# A minibinder for a STAS/SEC14 domain protein

A tryptophan sits beside a proline and a phenylalanine on one helix of the target, a STAS/SEC14 domain-containing protein from Pseudomonadota. The starting minibinder, 85 residues long, lays one helix against this patch, another across neighboring helices, and a strand along a target strand. All structures and outcomes here are a computer model's predictions, and none is a laboratory measurement.

Target: MDYQLTLVEKPGYLHAIATGSNSRETVALYLMQGLKECEARGCRRVLIESRLEGPRLPPWDTFEIASWHARLDQGIFDAIAYVDAKAPADMLDFVENVTSSRGLPLRVFPSAAAAEQWLASTLDEANAPPAMTGQNA

Starting binder: NYPKNVTFTMNEKSTSPIALETKAAVKKFNEESGNKGSEAYREFLKEELKEIKADIEKKAGELSPERVEKLRAEYRRKKAEYDSL

Co-folded model of the target and the binder:
Amino acid sequence: MDYQLTLVEKPGYLHAIATGSNSRETVALYLMQGLKECEARGCRRVLIESRLEGPRLPPWDTFEIASWHARLDQGIFDAIAYVDAKAPADMLDFVENVTSSRGLPLRVFPSAAAAEQWLASTLDEANAPPAMTGQNA
Amino acid sequence: NYPKNVTFTMNEKSTSPIALETKAAVKKFNEESGNKGSEAYREFLKEELKEIKADIEKKAGELSPERVEKLRAEYRRKKAEYDSL
Repeated sequence: MDYQLTLVEKPGYLHAIATGSNSRETVALYLMQGLKECEARGCRRVLIESRLEGPRLPPWDTFEIASWHARLDQGIFDAIAYVDAKAPADMLDFVENVTSSRGLPLRVFPSAAAAEQWLASTLDEANAPPAMTGQNA
Repeated sequence: NYPKNVTFTMNEKSTSPIALETKAAVKKFNEESGNKGSEAYREFLKEELKEIKADIEKKAGELSPERVEKLRAEYRRKKAEYDSL
């Protein structure tokens, strides 16, 4: 099955965009390719954006792929933002729960804009002065 | 040095080192998963059901009736999914 993976270098993170057909095979391939490309570039902060077309994976395929990457990605990333505007919110929540409960620094977002805002804020937080007030962002 | 913006096409004919490594890793993942994907998920649901049941039994006197009913509804939904697998 065919897909394309576009990598865009951004200040402070790599933006990886998958296009093509959504299937267990293409999802497993593009995530693994994305991991290997990040490793080759020394990128520890990534925005993964699926623009794959077609039905989203059933829960058991989603569980297996998320569990697989939670094991593989340990210690590789400081931040992972995941975007799939076609995914139901409960599927995205499930992905985050499976990966975060296993220690992966992953957050899900309904849009690339929201993901980019989060990635920028975590970089700014690392540079922020100590003793910030009790406001929440 | 890598290009700042690059697009890779992945298909059966792709033979770059990363493409070959990617295909090999996914092939191994598929062989290890085989037809066991739903079994692993089913075991995950089984453990979730145990946790929800334990929460209900431990915490029913501490939680509002609304909160207890939310836990029971979650249990029923997940039990139905578990039984369907």

Replacements are always in the binder, and each design is built from and compared with the best design so far.

## The paired strands and first helix

The first design combines M10K and E81V. Binder M10 rests against target Y3 and shares a backbone hydrogen bond with it, while E81, in the third helix, grazes target P59. The modelled interface deteriorates. Neither new residue holds a steady contact, and binder K4 and V6 lose their backbone bonds. Lysine may unsettle the strand pairing, though its effect is not isolated.

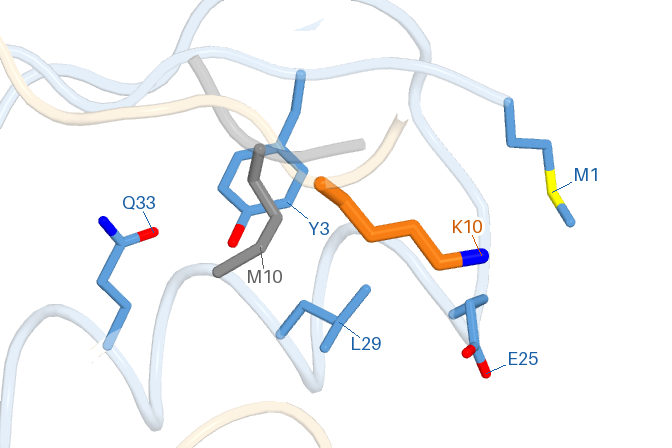
M10K near target Y3, L29 and Q33, with the old side chain gray, the new one orange and target residues blue. Dashes in these pictures mark polar contacts in a single prediction; the discussion ignores those that don't recur across predictions.

Next come F8E, A25M and S33P. Binder F8 pairs with the backbone of target L5 and lies against L7 and E37. In the first helix, A25 meets target M32 and S33 hydrogen-bonds to target R24. The predicted loss is large, and the binder cannot be placed reliably. A glutamate near target E37, a bulkier residue at 25 and a helix-breaking proline are all plausible causes.

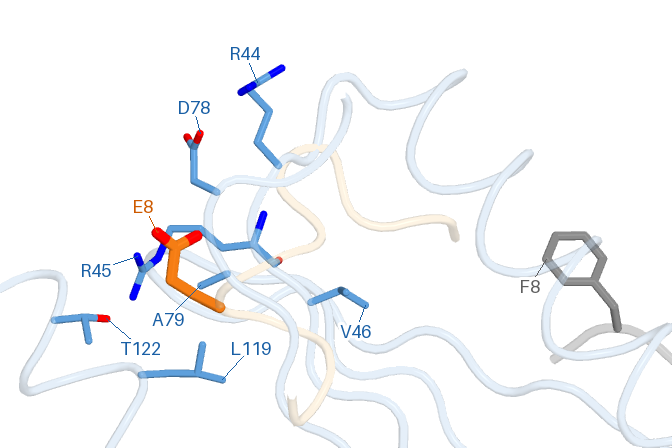
F8E, with the variant laid onto the earlier pose and target R44, R45, V46 and D78 drawn.

## The aromatic patch

F44M alters a second-helix residue that leans on target F63 and F94. The calculation is indifferent, so F44 stays. Methionine reaches the same rings, suggesting that a flexible nonpolar chain serves about as well here.

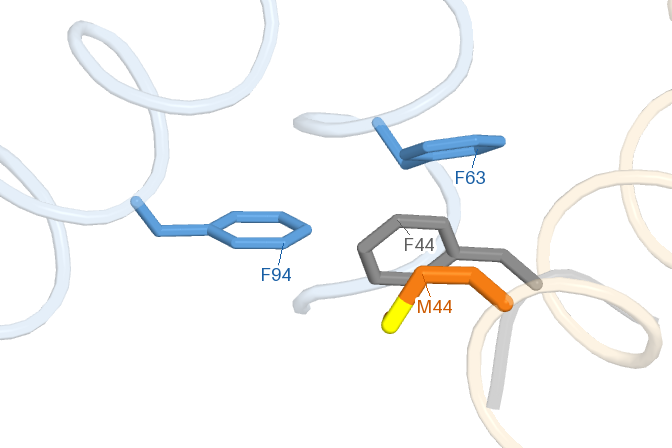
F44M beside target F63 and F94.

Further along that helix, I52F replaces a residue with no steady target contact. The modelled interface improves, and this becomes the best design so far. F52 reaches target P59, W60, F63 and F94, probably because its ring can cover nonpolar surface beyond the reach of isoleucine. The contacts around it rearrange: binder Y41 leaves target P59 and W60, while binder E48 arrives at W60, close to the like charge of target E64.

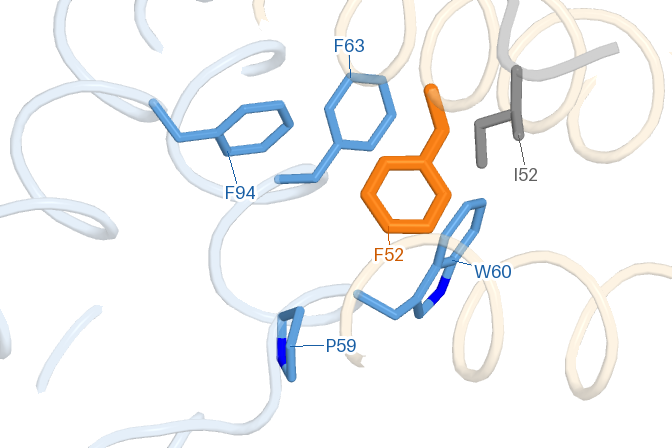
I52F among target P59, W60, F63 and F94, with the old binder laid onto the new pose.

## Across the strand and helix faces

V26A shortens a first-helix residue that touches target A28 and L29. The result is a predicted loss. Alanine keeps L29 but misses A28, and binder V6 slips off target L7. A methyl group seems too small to fill this space.

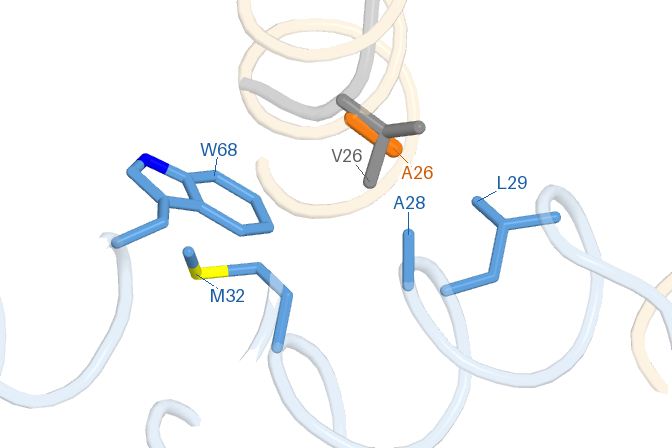
V26A near target A28, L29, M32 and W68.

Another design joins V6W, M10H and F29V. Binder V6 and M10 pair with target L7 and Y3, while F29 nestles among target R24, E64, I65 and W68. It is strongly disfavored by the calculation. Both strand positions keep their backbone bonds, with W6 adding target R41 and H10 adding L29. However, V29 retains only W68, and binder S33 loses its bond to target R24. Removing the ring at 29 may cost more than the additions repay.

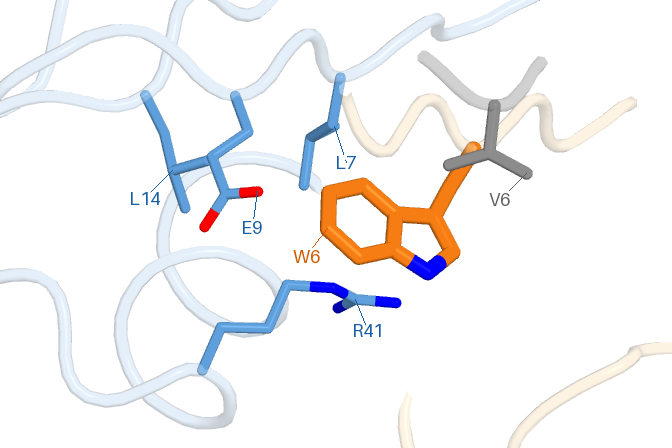
V6W near target L7, E9, L14 and R41.

V26W arrives with the third-helix replacements R67Y and E74F. Binder V26 touches target A28 and L29, R67 meets M91 and forms a salt bridge with D90, and E74 lies on P59 and W60, bonding to the W60 backbone. The prediction is essentially unchanged, and nothing is kept. W26 spreads to target R24, E25 and W68, but Y67 loses the salt bridge and F74 the hydrogen bond. Gains and losses may cancel.

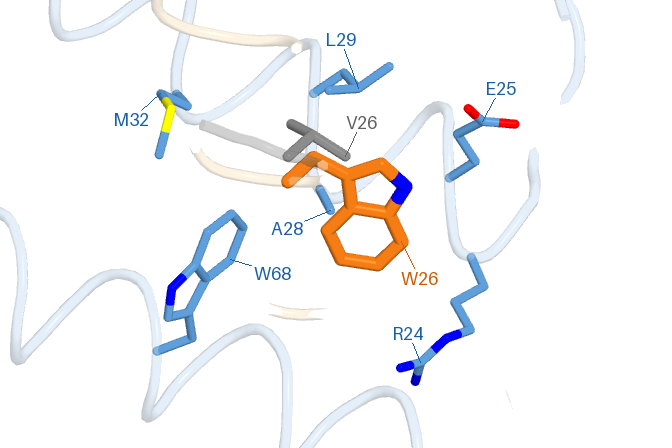
V26W among target R24, E25, A28, L29 and W68.

F8Y, E21Q and F52L then alter the strand residue against target L7 and E37, the salt bridge to target K36, and the ring in the aromatic patch. A large predicted loss follows, with no trustworthy placement of the binder. Leucine may forfeit the reach of F52, and tyrosine's hydroxyl may fit poorly, but the causes cannot be separated.

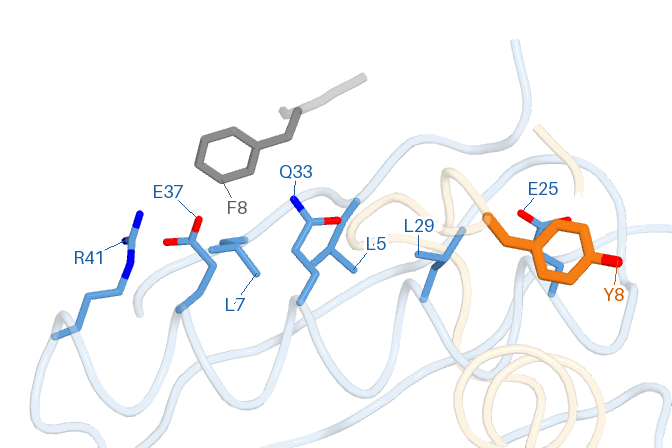
F8Y, with the variant laid onto the earlier pose near target L5, L7, Q33 and E37.

In the design with N11I and I18R, the old loop residue N11 brushes target M1 and D2, and first-helix I18 lies along target K36 and E37. The modelled interface deteriorates sharply. I11 touches target Q4 and R18 forms a salt bridge with E37, yet binder K4 and V6 lose their backbone bonds. The new charge pair apparently cannot make up for disturbed strand pairing.

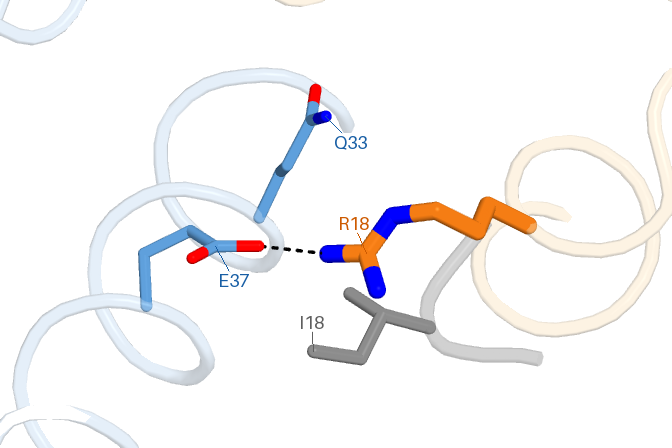
I18R near target Q33 and E37, with the old binder laid onto the new pose.

F29E, F44V and K78E come next. Binder F29 sits among target R24, E64, I65 and W68, F44 now only skims target E64 and R71, and third-helix K78 rests on target W60. The calculation strongly disfavors the design and finds no dependable arrangement. One suspect is E29, which would bring a negative charge beside target E64 and into partly nonpolar surroundings.

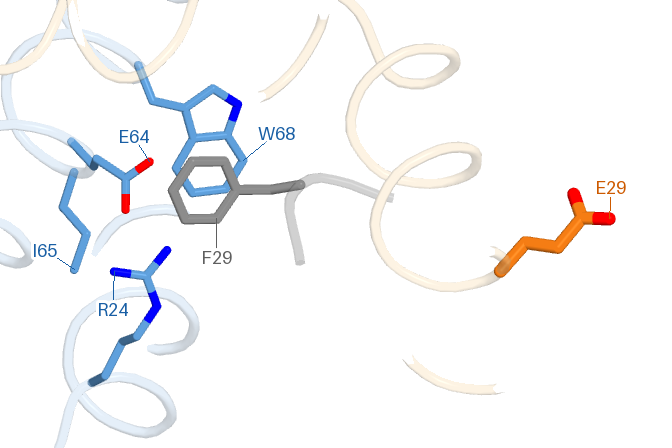
F29E, with the variant laid onto the earlier pose near target R24, E64, I65 and W68.

F44V appears again with M10F and E74R, so the affected contacts are light ones with target E64 and R71, the pairing with Y3, and the hold on P59 and W60. The predicted loss is large. V44 touches target F63, but R74 has no steady partner. F10 reaches target Y3 and Q33 and bonds to the backbone of L5 instead of Y3, while binder K4 loses its bond to target E9. The strands may have slipped out of alignment.

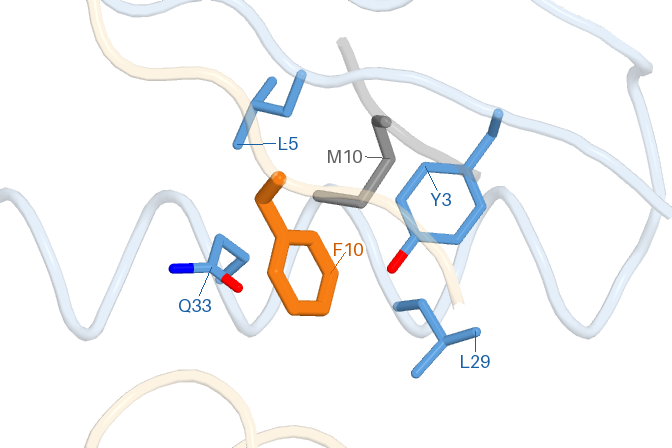
M10F near target Y3, L5, L29 and Q33, with the old binder laid onto the new pose.

## The strand's start and the second helix

Y2R, N5V and K58R are tried together. Binder Y2 has no steady target contact, N5 touches target V8, and second-helix K58 grazes target N97 and S101. The design brings a predicted gain, and all three are carried forward. R2 remains unengaged, V5 still touches V8, and R58 approaches the like charge of target R102. These contacts do not explain the gain.

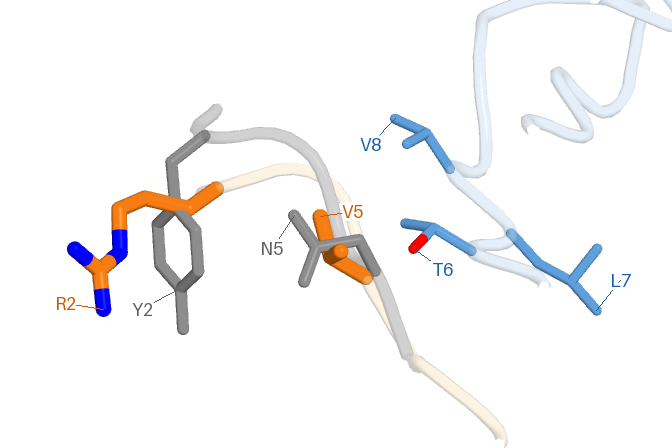
N5V and Y2R, with target T6, L7 and V8 drawn.

E48F and D55H replace acidic residues of the second helix. Binder E48 touches target W60 and F63, forming a salt bridge with R71 but lying near E64. Binder D55 touches target F94 and V98 and forms a salt bridge with R102. The pair is favored by the calculation and joins the best design so far. F48 covers target P59, W60, F63 and F94, displacing binder F52 from W60 and F63. H55 meets target D93 and F94 and hydrogen-bonds to the D90 backbone. Rings probably suit this nonpolar surface better than carboxylates do, though neither replacement can take sole credit.

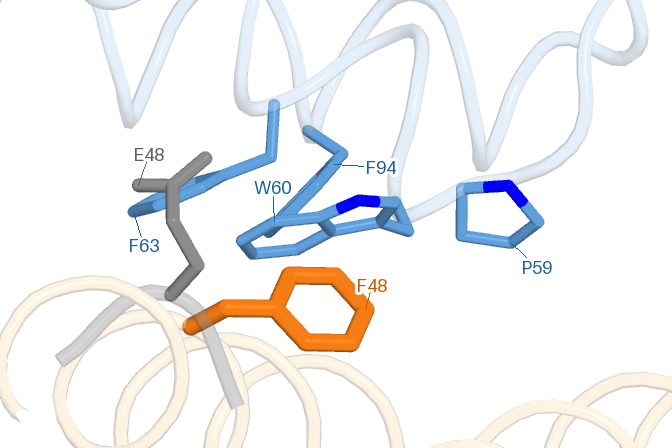
E48F among target P59, W60, F63 and F94, with the old binder laid onto the new pose.

F48L and K78Y change that new ring in the aromatic patch and the lysine resting on target W60. The modelled interface holds level, and neither is kept. L48 retains only target W60 and F63, while Y78 covers P59 and W60 and bonds to the W60 backbone. Tyrosine may make up for the smaller leucine.

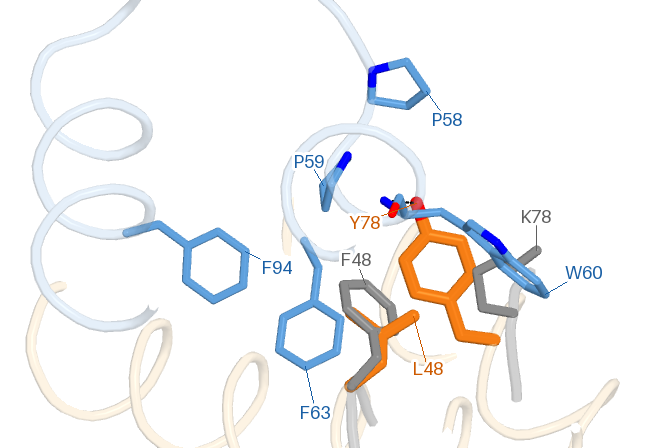
F48L and K78Y around target P59, W60, F63 and F94.

Then come K23L, F44A and H55F. First-helix K23 brushes target L29, F44 now lies against target W60, F63, E64 and S67, and H55 bonds to target D90 beside D93 and F94. There is no clear predicted change, so none is adopted. L23 remains marginal, A44 makes only faint contact, and F55 touches D90, D93 and F94 without the hydrogen bond. Neither that bond nor the ring at 44 looks indispensable in this combination.

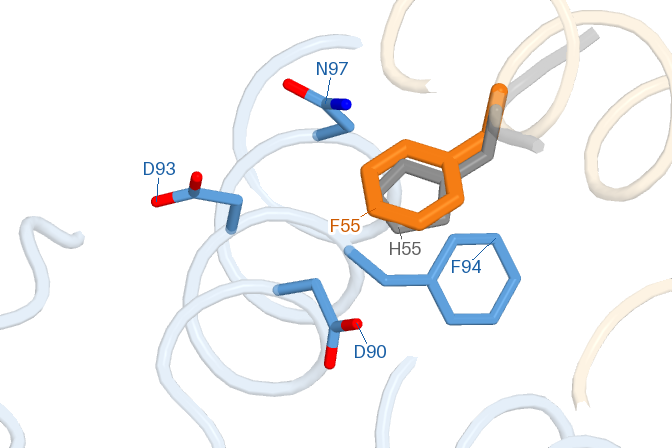
H55F near target D90, D93, F94 and N97.

## The first helix's edge and the strand

E21D shortens the binder residue that forms a salt bridge with target K36. The prediction stays about the same, and E21 remains. Aspartate still touches K36 but loses the bridge, which suggests that this charge pair contributes little.

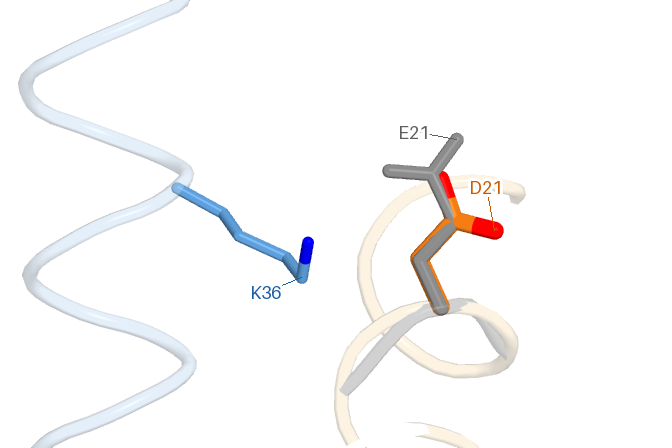
E21D beside target K36.

E21F removes the same charge, alongside R58L and L71M. Binder R58 now skims target N97, and third-helix L71 skims D90 and M91. The calculation shows no preference, and the design is set aside. F21 lies against target K36, L58 has no steady contact, and M71 only brushes D90. Again the salt bridge appears dispensable.

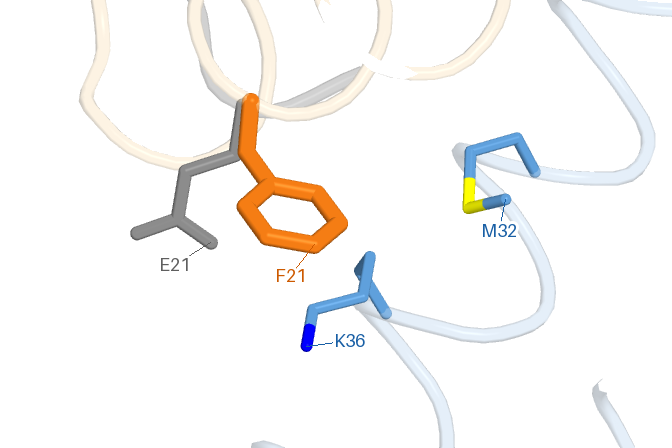
E21F near target M32 and K36.

V5N restores the original residue where binder V5 touches target V8. The outcome is neutral, and V5 stays. Asparagine makes only light contact with target T6, L7 and V8. Its equal showing casts doubt on valine as the source of the earlier gain.

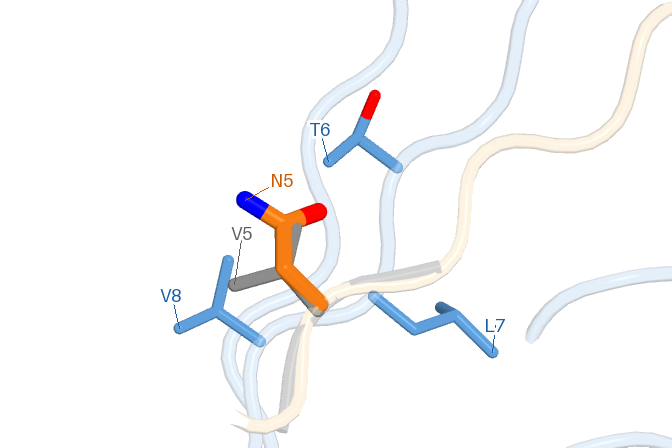
V5N beside target T6, L7 and V8.

## The whole interface

The best design overall carries Y2R, N5V, E48F, I52F, D55H and K58R. It is strongly favored over the start by the calculation, and its interface is predicted with confidence.

Final binder: NRPKVVTFTMNEKSTSPIALETKAAVKKFNEESGNKGSEAYREFLKEFLKEFKAHIERKAGELSPERVEKLRAEYRRKKAEYDSL

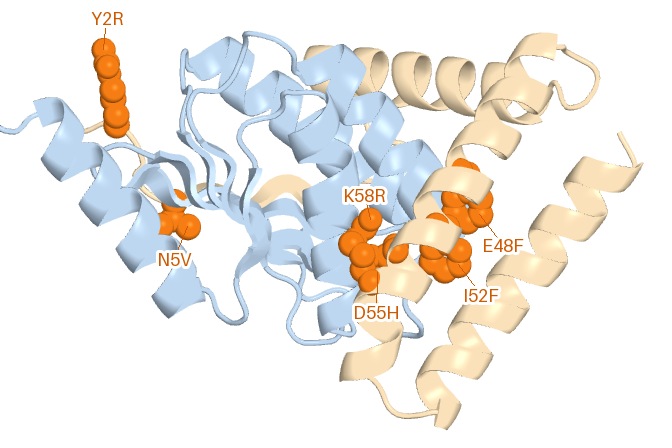
The final complex, with the target pale blue, the binder pale orange and side chains that differ from the start as orange spheres.

The predictions favor large nonpolar side chains over target P59, W60, F63 and F94. Phenylalanine at binder position 52 has the clearest support, followed by F48 together with H55. Position 26 appears to need more bulk than alanine against target A28 and L29, while positions 5, 21 and 44 tolerate some variety.

They also favor intact backbone pairing between binder residues 4 to 10 and target Y3 to E9. Binder F8, M10, I18 and F29 are best retained, although the evidence for each comes from combined replacements. Avoid putting charges at these nonpolar positions, shrinking F29, or trading strand pairing for a new salt bridge.